# Editing a minibinder against NsrR

The starting design was an 84-residue helical minibinder set against NsrR, a bacterial helix-turn-helix transcriptional repressor. All structures and outcomes here were predicted by a model, and none was measured.

Target sequence: MYLNRSTDISLRILMLGATRDDLLTIDELAESLVVPRHHLAKVVQRLQHLGLLETVRGRRGGVRLAATAQTASIGGIVRELEGGTEVVDCDGDPICPVSRGCLLRGALRRAQEAFYASLDPLTVGDLTAPPARQVLLSLGRR

Starting binder: MLKFLSPEELIEELDDLLNEVILPFIAGEPVSEESDRETEEVLEAAENYGPEDFSSEEEYREFMKLREELREMRKMVEEERAAQ

Predicted starting complex, target first:
Amino acid sequence: MYLNRSTDISLRILMLGATRDDLLTIDELAESLVVPRHHLAKVVQRLQHLGLLETVRGRRGGVRLAATAQTASIGGIVRELEGGTEVVDCDGDPICPVSRGCLLRGALRRAQEAFYASLDPLTVGDLTAPPARQVLLSLGRR
Amino acid sequence: MLKFLSPEELIEELDDLLNEVILPFIAGEPVSEESDRETEEVLEAAENYGPEDFSSEEEYREFMKLREELREMRKMVEEERAAQ
């Protein structure tokens, strides 16, 4: 089971943001996550549209966690960011010849939903408790 | 005559333009016409630079990274405008 790379990056941004009281600059995020700034821009824009981050313009601009995001469900966030992505690519190119009526496809969809449901009781704030908090604070030191 | 920038000046300009484009893009706001024009001019000028223009392999890699990032940002901005 994989998360999309952008979903993984999104969760890391939210966890970093949850440990900070101040703005995270785009440069800090790019350096901490080892991601090019243009990839980061697309991810951050989406998180801002979902109401999970706030952006500040200007030379000292950057991002911070939105007020309500601390209590946002991890399961809800992952489900939203994955946007119906399936574990297997039955409708890809080339299309799987048995994609209709495939029992495996149905079983994998149920397993995927169980995966998201297990994350539903976790919040962004829960993931920044010790010992993870110490690691997250060290990443933001740069 | 953006072709006359020193390698250090070119890297600085690429970096500055990236930041000027990224923040309005994230906020869902239009990039200024001035930033668009400067981006076009700097990317066009950058085509005239090769590895021999830079003082080190590391400097050339930084240039190539910044150039690619700015190209991608410009593409993303254009795609967003076309979708409106």
């Amino acid at each position: 089971m994989y998360l999309n790379r952008s979903t993984d990056i999104s969760l890391r941004i939210l966890m970093l943001g949850a440990t900070r009281d101040d703005l995270l600059t785009i440069d800090e995020l790019a350096e901490s996550l080892v991601v090019p700034r243009h990839h980061l821009a697309k991810v951050v824009q989406r998180l801002q549209h979902l109401g999970l981050l706030e952006t500040v313009r200007g030379r000292r601009g950057g991002v911070r966690l939105a007020a309500t995001a601390q209590t946002a469900s991890i399961g809800g966030i992952v489900r939203e960011l994955e946007g119906g992505t399936e574990v297997v690519d039955c409708d890809g190119d080339p299309i799987c010849p048995v994609s209709r009526g495939c029992l495996l496809r149905g079983a994998l969809r149920r397993a995927q939903e169980a995966f998201y449901a297990s994350l539903d009781p976790l919040t962004v704030g829960d993931l920044t408790a010790p010992p993870a908090r110490q690691v997250l604070l060290s990443l933001g030191r740069r | 005559m953006l072709k006359f920038l020193s390698p250090e000046e070119l890297i600085e300009e690429l970096d500055d333009l990236l930041n000027e484009v990224i923040l309005p893009f994230i906020a869902g706001e239009p990039v200024s016409e001035e930033s668009d024009r400067e981006t076009e001019e700097v990317l066009e000028a950058a085509e005239n630079y090769g590895p021999e223009d830079f003082s080190s392999e590391e400097e050339y890699r930084e240039f190539m990274k910044l150039r690619e990032e700015l190209r991608e940002m410009r593409k993303m901005v254009e795609e967003e405008r076309a979708a409106q």

The binder sat on its first and third helices. In the first, Asp15, Leu18 and Asn19 gathered around target Arg37, while Ile22, Phe25 and Ile26 covered a patch including target Ile26, Ala41 and Val44. The third helix lay along target Pro36, Arg37, His38 and Lys42, and binder Glu29, in a loop, formed a salt bridge with target Arg57.

Each design below was made by editing the running best, initially this starting binder.

## Phenylalanine 25 to serine, leucine 66 to glutamate

Binder Phe25 rested against target Ala41 and Gln45, while Leu66 only grazed target Arg37. The pair was predicted to be severely damaging, and no reliable binding pose emerged. Serine probably left uncovered the surface that the ring had buried, though the glutamate may also have contributed.

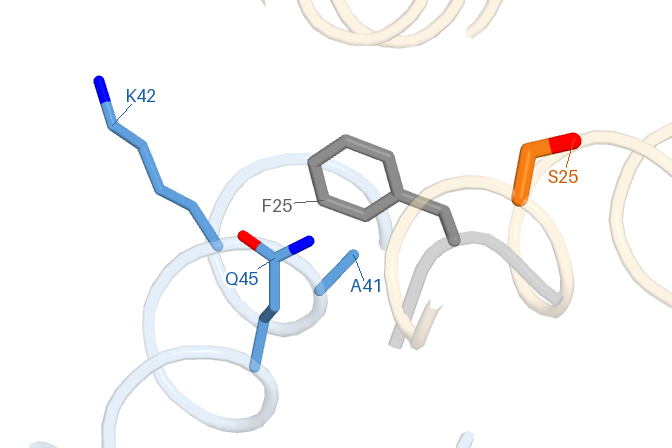
Phenylalanine 25 to serine, overlaid on the earlier pose near target Ala41, Lys42 and Gln45, with the old side chain gray, the new orange and target residues blue. Throughout, dashed lines are the polar contacts of just the one model drawn; only those that persist from model to model count as bonds in the text.

## Proline 24 to serine, isoleucine 26 to leucine

Binder Pro24 touched target Arg57, and binder Ile26 met target Ile26, Ala41, Val44 and Thr55. These edits were predicted to be tolerated, but were not kept. Ser24 made no lasting contact, while Leu26 lay against target Val44, Gln45 and Thr55, suggesting that a similar aliphatic side chain could serve there.

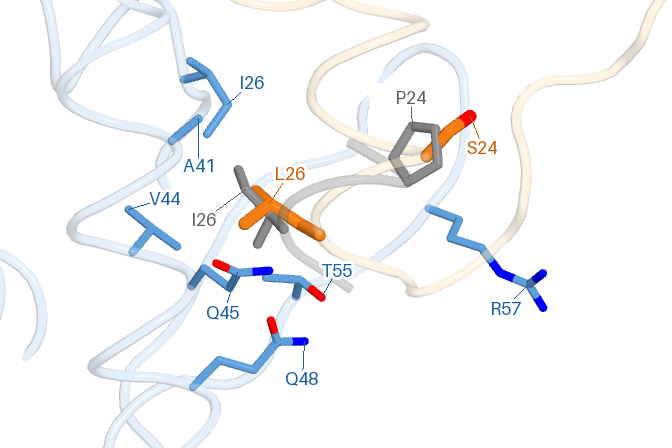
Proline 24 to serine and isoleucine 26 to leucine, with target Val44, Gln45, Thr55 and Arg57.

## Isoleucine 26 to tryptophan, glutamate 72 to asparagine

Binder Ile26 occupied the nonpolar patch, and Glu72 leaned on target His38. This design underperformed badly in silico and could not be placed with confidence. The indole was plausibly too large for the space by target Ala41 and Val44, although its effect was not isolated.

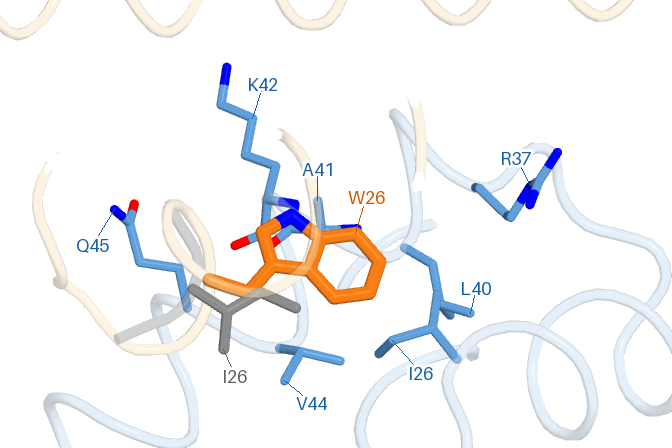
Isoleucine 26 to tryptophan, overlaid on the earlier pose near target Ile26, Ala41 and Val44.

## Leucine 18 to glutamate, glutamate 72 to lysine

Binder Leu18 lay along target Arg37, and Glu72 along target His38. By the model, the edited binder was less likely to bind, and its pose was uncertain. Leucine may suit arginine's hydrocarbon stem better than glutamate does, and lysine may have been unwelcome on this basic surface.

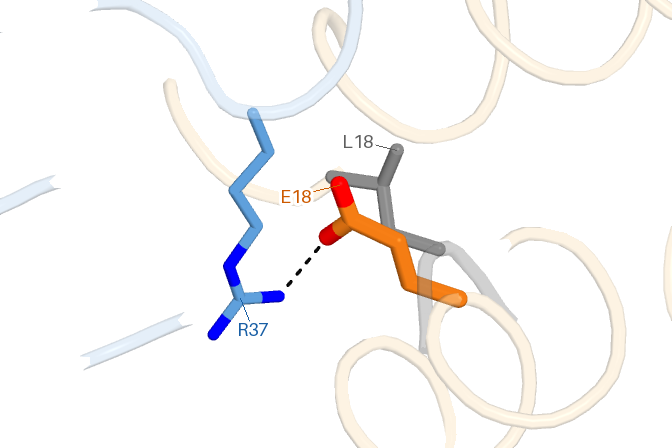
Leucine 18 to glutamate, beside target Arg37.

## Isoleucine 26 to tryptophan, glutamate 69 to phenylalanine

Binder Ile26 covered target Ala41 and Val44, while Glu69 touched target Pro36 and held target Arg37 by its backbone and its charge. The edits were expected to reduce affinity sharply. No dependable pose remained, perhaps because tryptophan crowded the patch while phenylalanine removed a polar anchor.

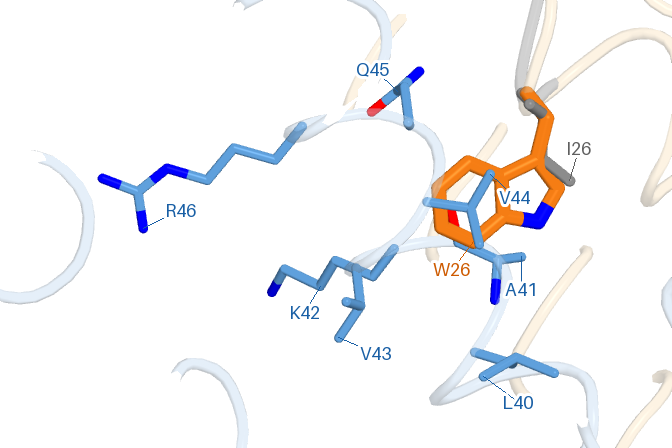
Isoleucine 26 to tryptophan, overlaid on the earlier pose near target Ala41, Val44 and Gln45.

## Valine 21 to lysine, proline 24 to aspartate

Binder Val21 had no regular partner, and Pro24 rested on target Arg57. Predicted performance hardly moved, so the starting design remained the running best. Lys21 stayed free, and Asp24 formed a salt bridge with target Arg57. Losses elsewhere, including binder Glu69's bridge to target Arg37, may have offset it.

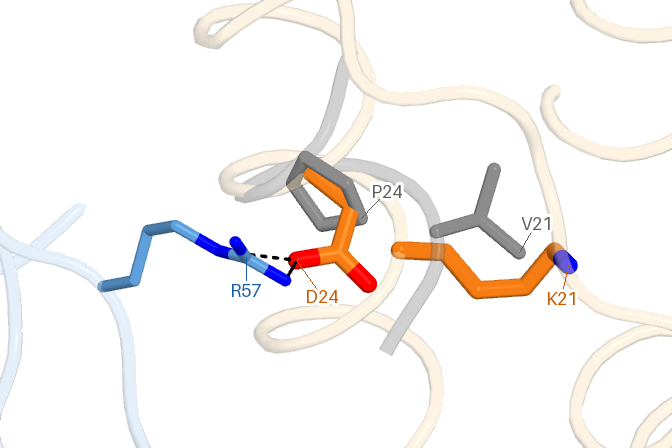
Valine 21 to lysine and proline 24 to aspartate, with target Arg57.

## Isoleucine 22 to valine, proline 24 to glutamate

Binder Ile22 nestled among target Ile26, Arg37 and Ala41, with Pro24 beside target Arg57. This design outperformed the start in silico and became the running best. Val22 kept the same partners, Glu24 only brushed target Arg57, and binder Leu23 now reached target Ile26 and Gly62. The smaller valine may have let the helix settle closer.

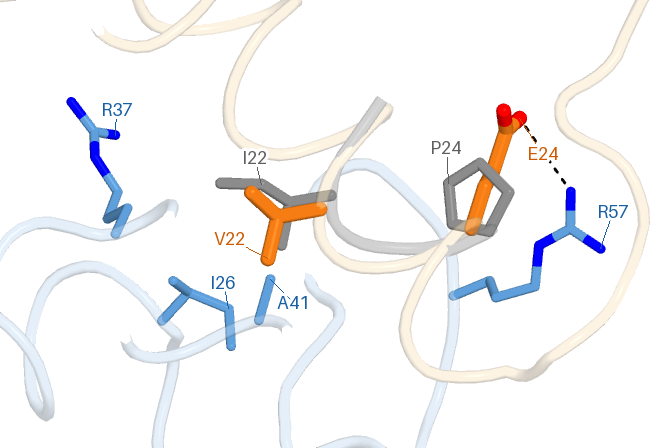
Isoleucine 22 to valine and proline 24 to glutamate, with target Ile26, Arg37, Ala41 and Arg57.

## Valine 22 to tryptophan, methionine 76 to glycine

Binder Val22 faced target Ile26, Arg37 and Ala41, and Met76 covered target His38 and Lys42. The edits were predicted to destabilize the complex greatly, leaving its arrangement unresolved. Tryptophan probably overfilled a tight site, while glycine removed a packing side chain and may have loosened the third helix.

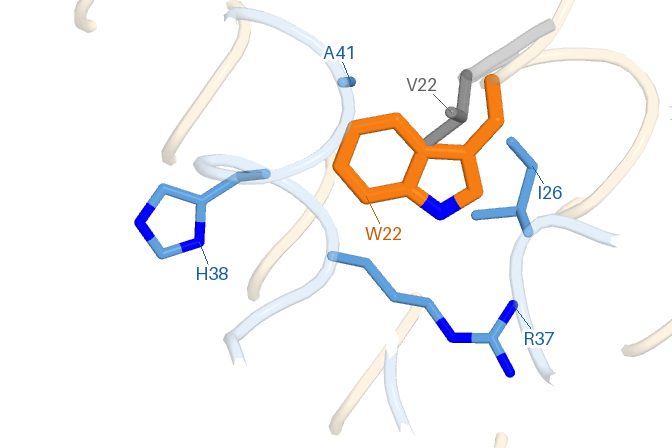
Valine 22 to tryptophan, among target Ile26, Arg37, His38 and Ala41.

## Asparagine 19 to phenylalanine, phenylalanine 25 to aspartate

Binder Asn19 hydrogen-bonded to target Arg37, and Phe25 spanned target Ala41, Lys42 and Gln45. The model judged binding far less likely and offered no trustworthy pose. Either edit could explain this, since one removed a hydrogen-bonding group and the other put a charge where a nonpolar ring had fitted.

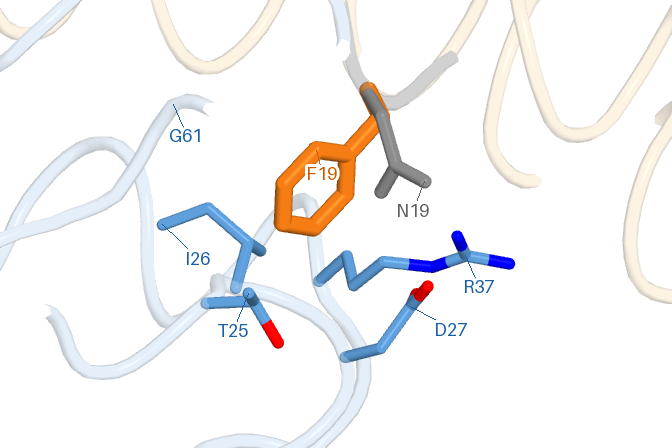
Asparagine 19 to phenylalanine, overlaid on the earlier pose near target Ile26, Asp27 and Arg37.

## Methionine 1 to glycine, isoleucine 26 to valine

Binder Met1 made no lasting contact, while binder Ile26 touched target Ala41, Val44 and Thr55. The pair was predicted to be advantageous and was carried forward. Val26 retained those partners and added target Gln45. A compact side chain may fit well here, but the gain cannot be assigned to valine alone.

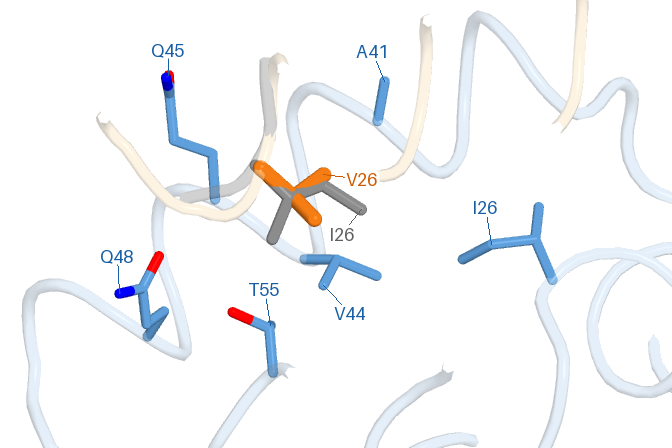
Isoleucine 26 to valine, with target Ala41, Val44, Gln45 and Thr55.

## Valine 26 to tyrosine, leucine 66 to tyrosine

Binder Val26 sat in the patch around target Val44, and Leu66 skimmed target Arg37. A large loss of affinity was predicted, with no convincing pose. As with tryptophan, an aromatic ring at binder position 26 probably demanded too much room.

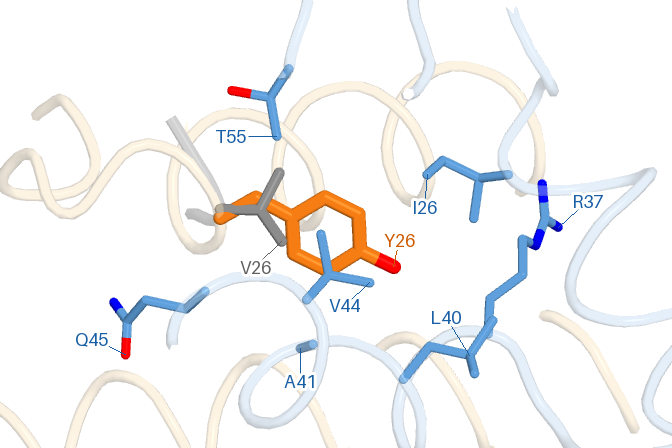
Valine 26 to tyrosine, with target Ala41, Val44, Gln45 and Thr55.

## Valine 26 to isoleucine, glutamate 59 to glutamine

Binder Val26 met target Ala41, Val44, Gln45 and Thr55, whereas Glu59 had no stable partner. The design matched the running best in silico and was not adopted. The restored isoleucine lost target Gln45 but made a backbone hydrogen bond to target Gln48. This near tie cautions against crediting valine with the earlier gain.

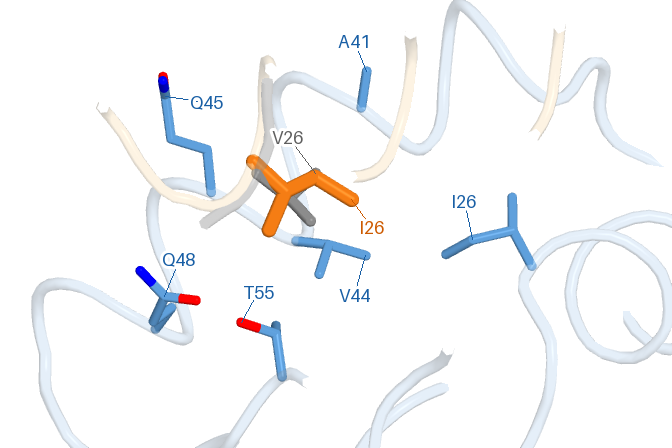
Valine 26 to isoleucine, with target Ala41, Val44, Gln48 and Thr55.

## Leucine 23 to glycine, glutamate 69 to leucine

Binder Leu23 lay against target Ile26, Gly61 and Gly62, and Glu69 hydrogen-bonded to target Arg37 and His38. Together the edits were predicted to be highly damaging, and the binder's placement became uncertain. Glycine likely gave up nonpolar packing, while leucine's side chain could not accept hydrogen bonds from the target backbone.

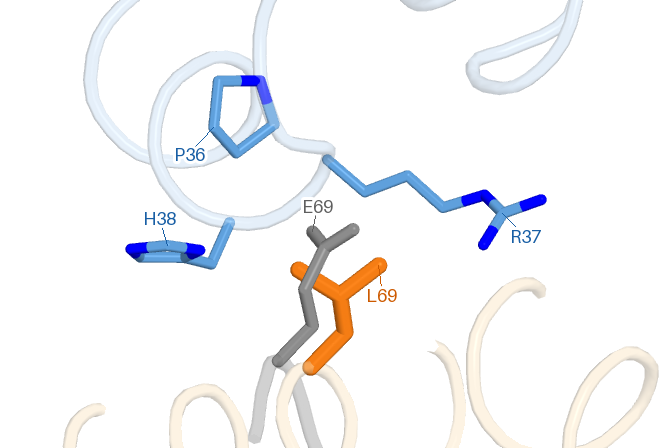
Glutamate 69 to leucine, beside target Pro36, Arg37 and His38.

## Phenylalanine 4 to aspartate, glutamate 24 to alanine

Binder Phe4 sat in a loop without consistent target contact, and Glu24 by now rested on target Arg57. The edits were expected to enhance affinity, and both were kept. Asp4 stayed free and Ala24 scarcely reached target Arg57, while binder Asn19 traded hydrogen bonds with target Asp27 and Arg37 for the backbone of target Ile26. Alanine may have steadied the helix, but contacts at the edited sites did not explain the gain.

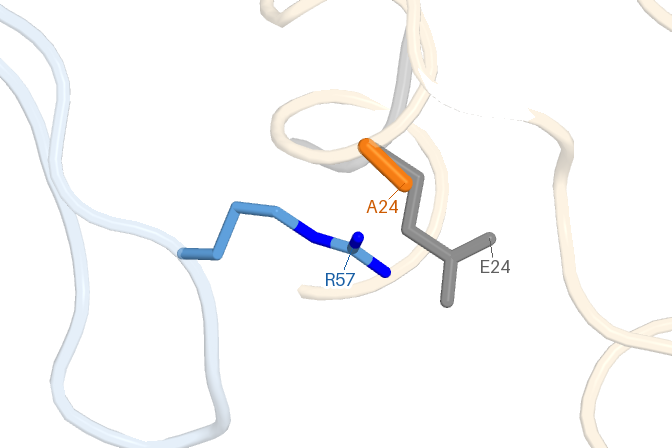
Glutamate 24 to alanine, beside target Arg57.

## Leucine 18 to valine, asparagine 19 to tyrosine

Binder Leu18 touched target Arg37, and Asn19 hydrogen-bonded to the backbone of target Ile26, Gly58 and Gly61. In silico, this design fell far below the running best. Val18 still met target Arg37, while Tyr19 leaned on target Asp27 and, of those bonds, kept only that to Gly61. The ring probably could not reproduce the small amide's network.

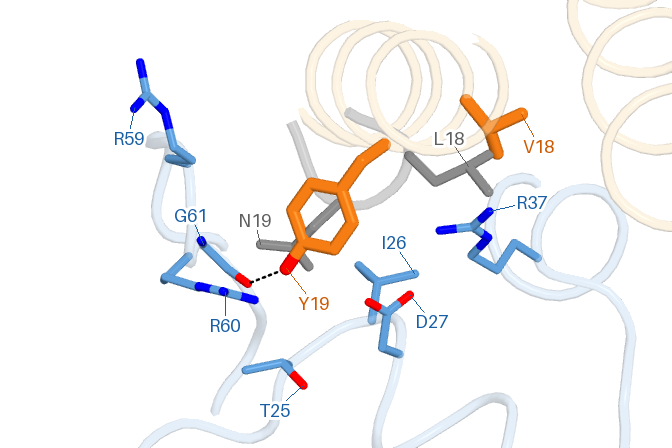
Leucine 18 to valine and asparagine 19 to tyrosine, with target Ile26, Asp27, Arg37 and Gly61.

## Threonine 39 to serine, glutamate 80 to aspartate

Neither Thr39, in the binder's second helix, nor Glu80, in its third, held a regular target contact at this stage. The edits were predicted to stabilize the complex, giving a new running best. The new residues also lacked partners, but binder Pro30 gained a backbone hydrogen bond to target Arg57, and Glu69 regained the backbone of target Arg37. Any benefit was presumably indirect.

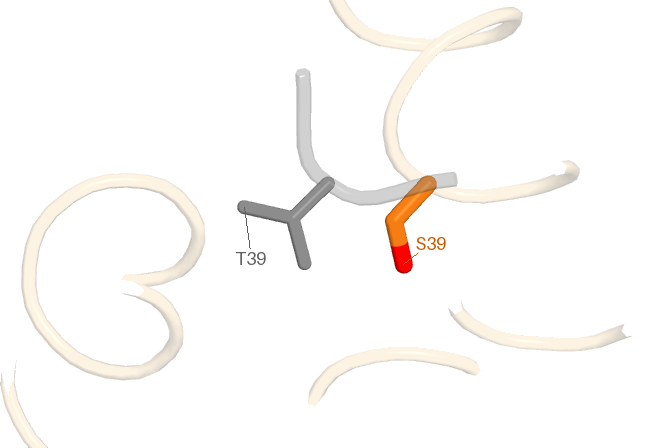
Threonine 39 to serine, with no target residue near enough to draw.

## Aspartate 15 to tyrosine, leucine 18 to tyrosine

Binder Asp15 formed a salt bridge with target Arg37, close to the like charge of target Asp27, and Leu18 flanked the same arginine. By the model, binding became much less likely. Both tyrosines touched target Arg37, but the bridge was gone, and binder Asn19 lost its bonds to the backbone of target Gly58 and Arg59. The added bulk may have displaced that network.

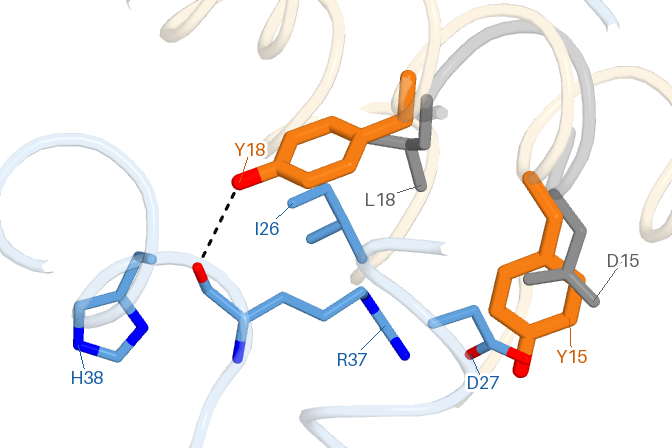
Aspartate 15 to tyrosine and leucine 18 to tyrosine, with target Ile26, Asp27, Arg37 and His38.

## Aspartate 16 to tyrosine, glutamate 20 to serine

Binder Asp16 lay against target Arg59, and Glu20 against target Gly58. The design underperformed by a wide margin in silico. Both contacts survived, and Ser20 also reached target Arg59, so the contacts did not explain the drop. Removing negative charge beside an arginine-rich loop is a possible cause.

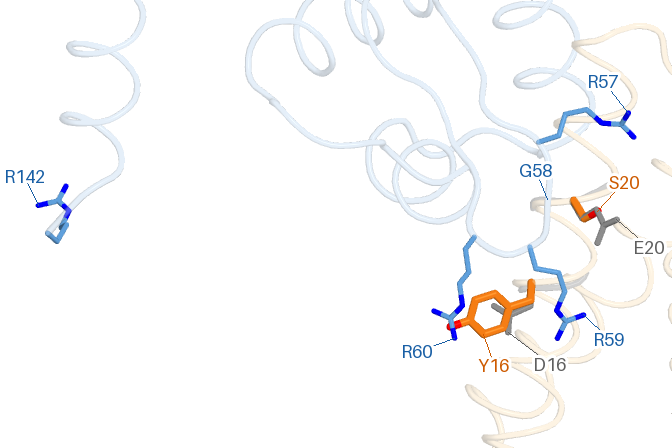
Aspartate 16 to tyrosine and glutamate 20 to serine, with target Arg57, Gly58, Arg59 and Arg60.

## The overall best design

The best design came from threonine 39 to serine and glutamate 80 to aspartate, and it also carried Gly1, Asp4, Val22, Ala24 and Val26 from earlier edits. It far outperformed the start in silico, with a confidently predicted interface.

Final binder: GLKDLSPEELIEELDDLLNEVVLAFVAGEPVSEESDRESEEVLEAAENYGPEDFSSEEEYREFMKLREELREMRKMVEEDRAAQ

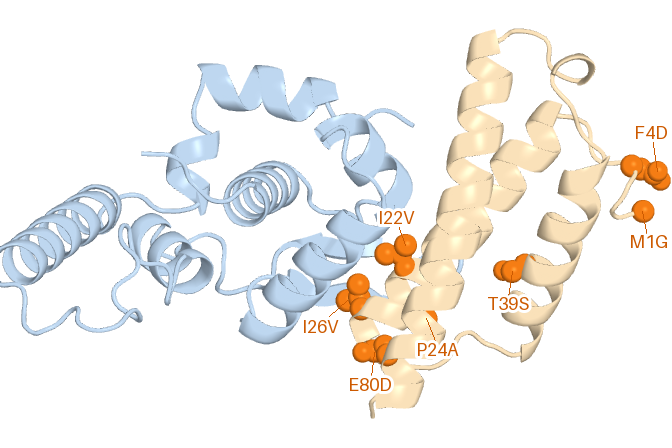
The whole final complex, with the target pale blue, the binder pale orange and side chains that differ from the start as orange spheres.

## What NsrR wants from a binder

Because edits came in pairs, preferences at single positions remain inferences. The predictions favored a compact nonpolar center on the binder's first helix: valine at 22, leucine at 23, phenylalanine at 25 and a modest aliphatic residue at 26, covering the surface around target Ile26, Ala41 and Val44. Binder Met73 and Met76 extended this packing over target His38.

Around that center, the model favored well-placed polar groups. Binder Asp15 and Glu69 paired with target Arg37, with Leu18 alongside, and Asn19 hydrogen-bonded to the backbone of target Ile26, Gly58, Arg59 and Gly61. Acidic binder residues at 13, 16, 20, 29 and 38 faced the target loop bearing Arg57 and Arg59. Binder position 24 accepted varied side chains.

The predictions disfavored designs that put aromatic rings at binder positions 19, 22 or 26, stripped the nonpolar side chains from 23, 25 or 76, or removed the acids at 15, 16, 20 or 69.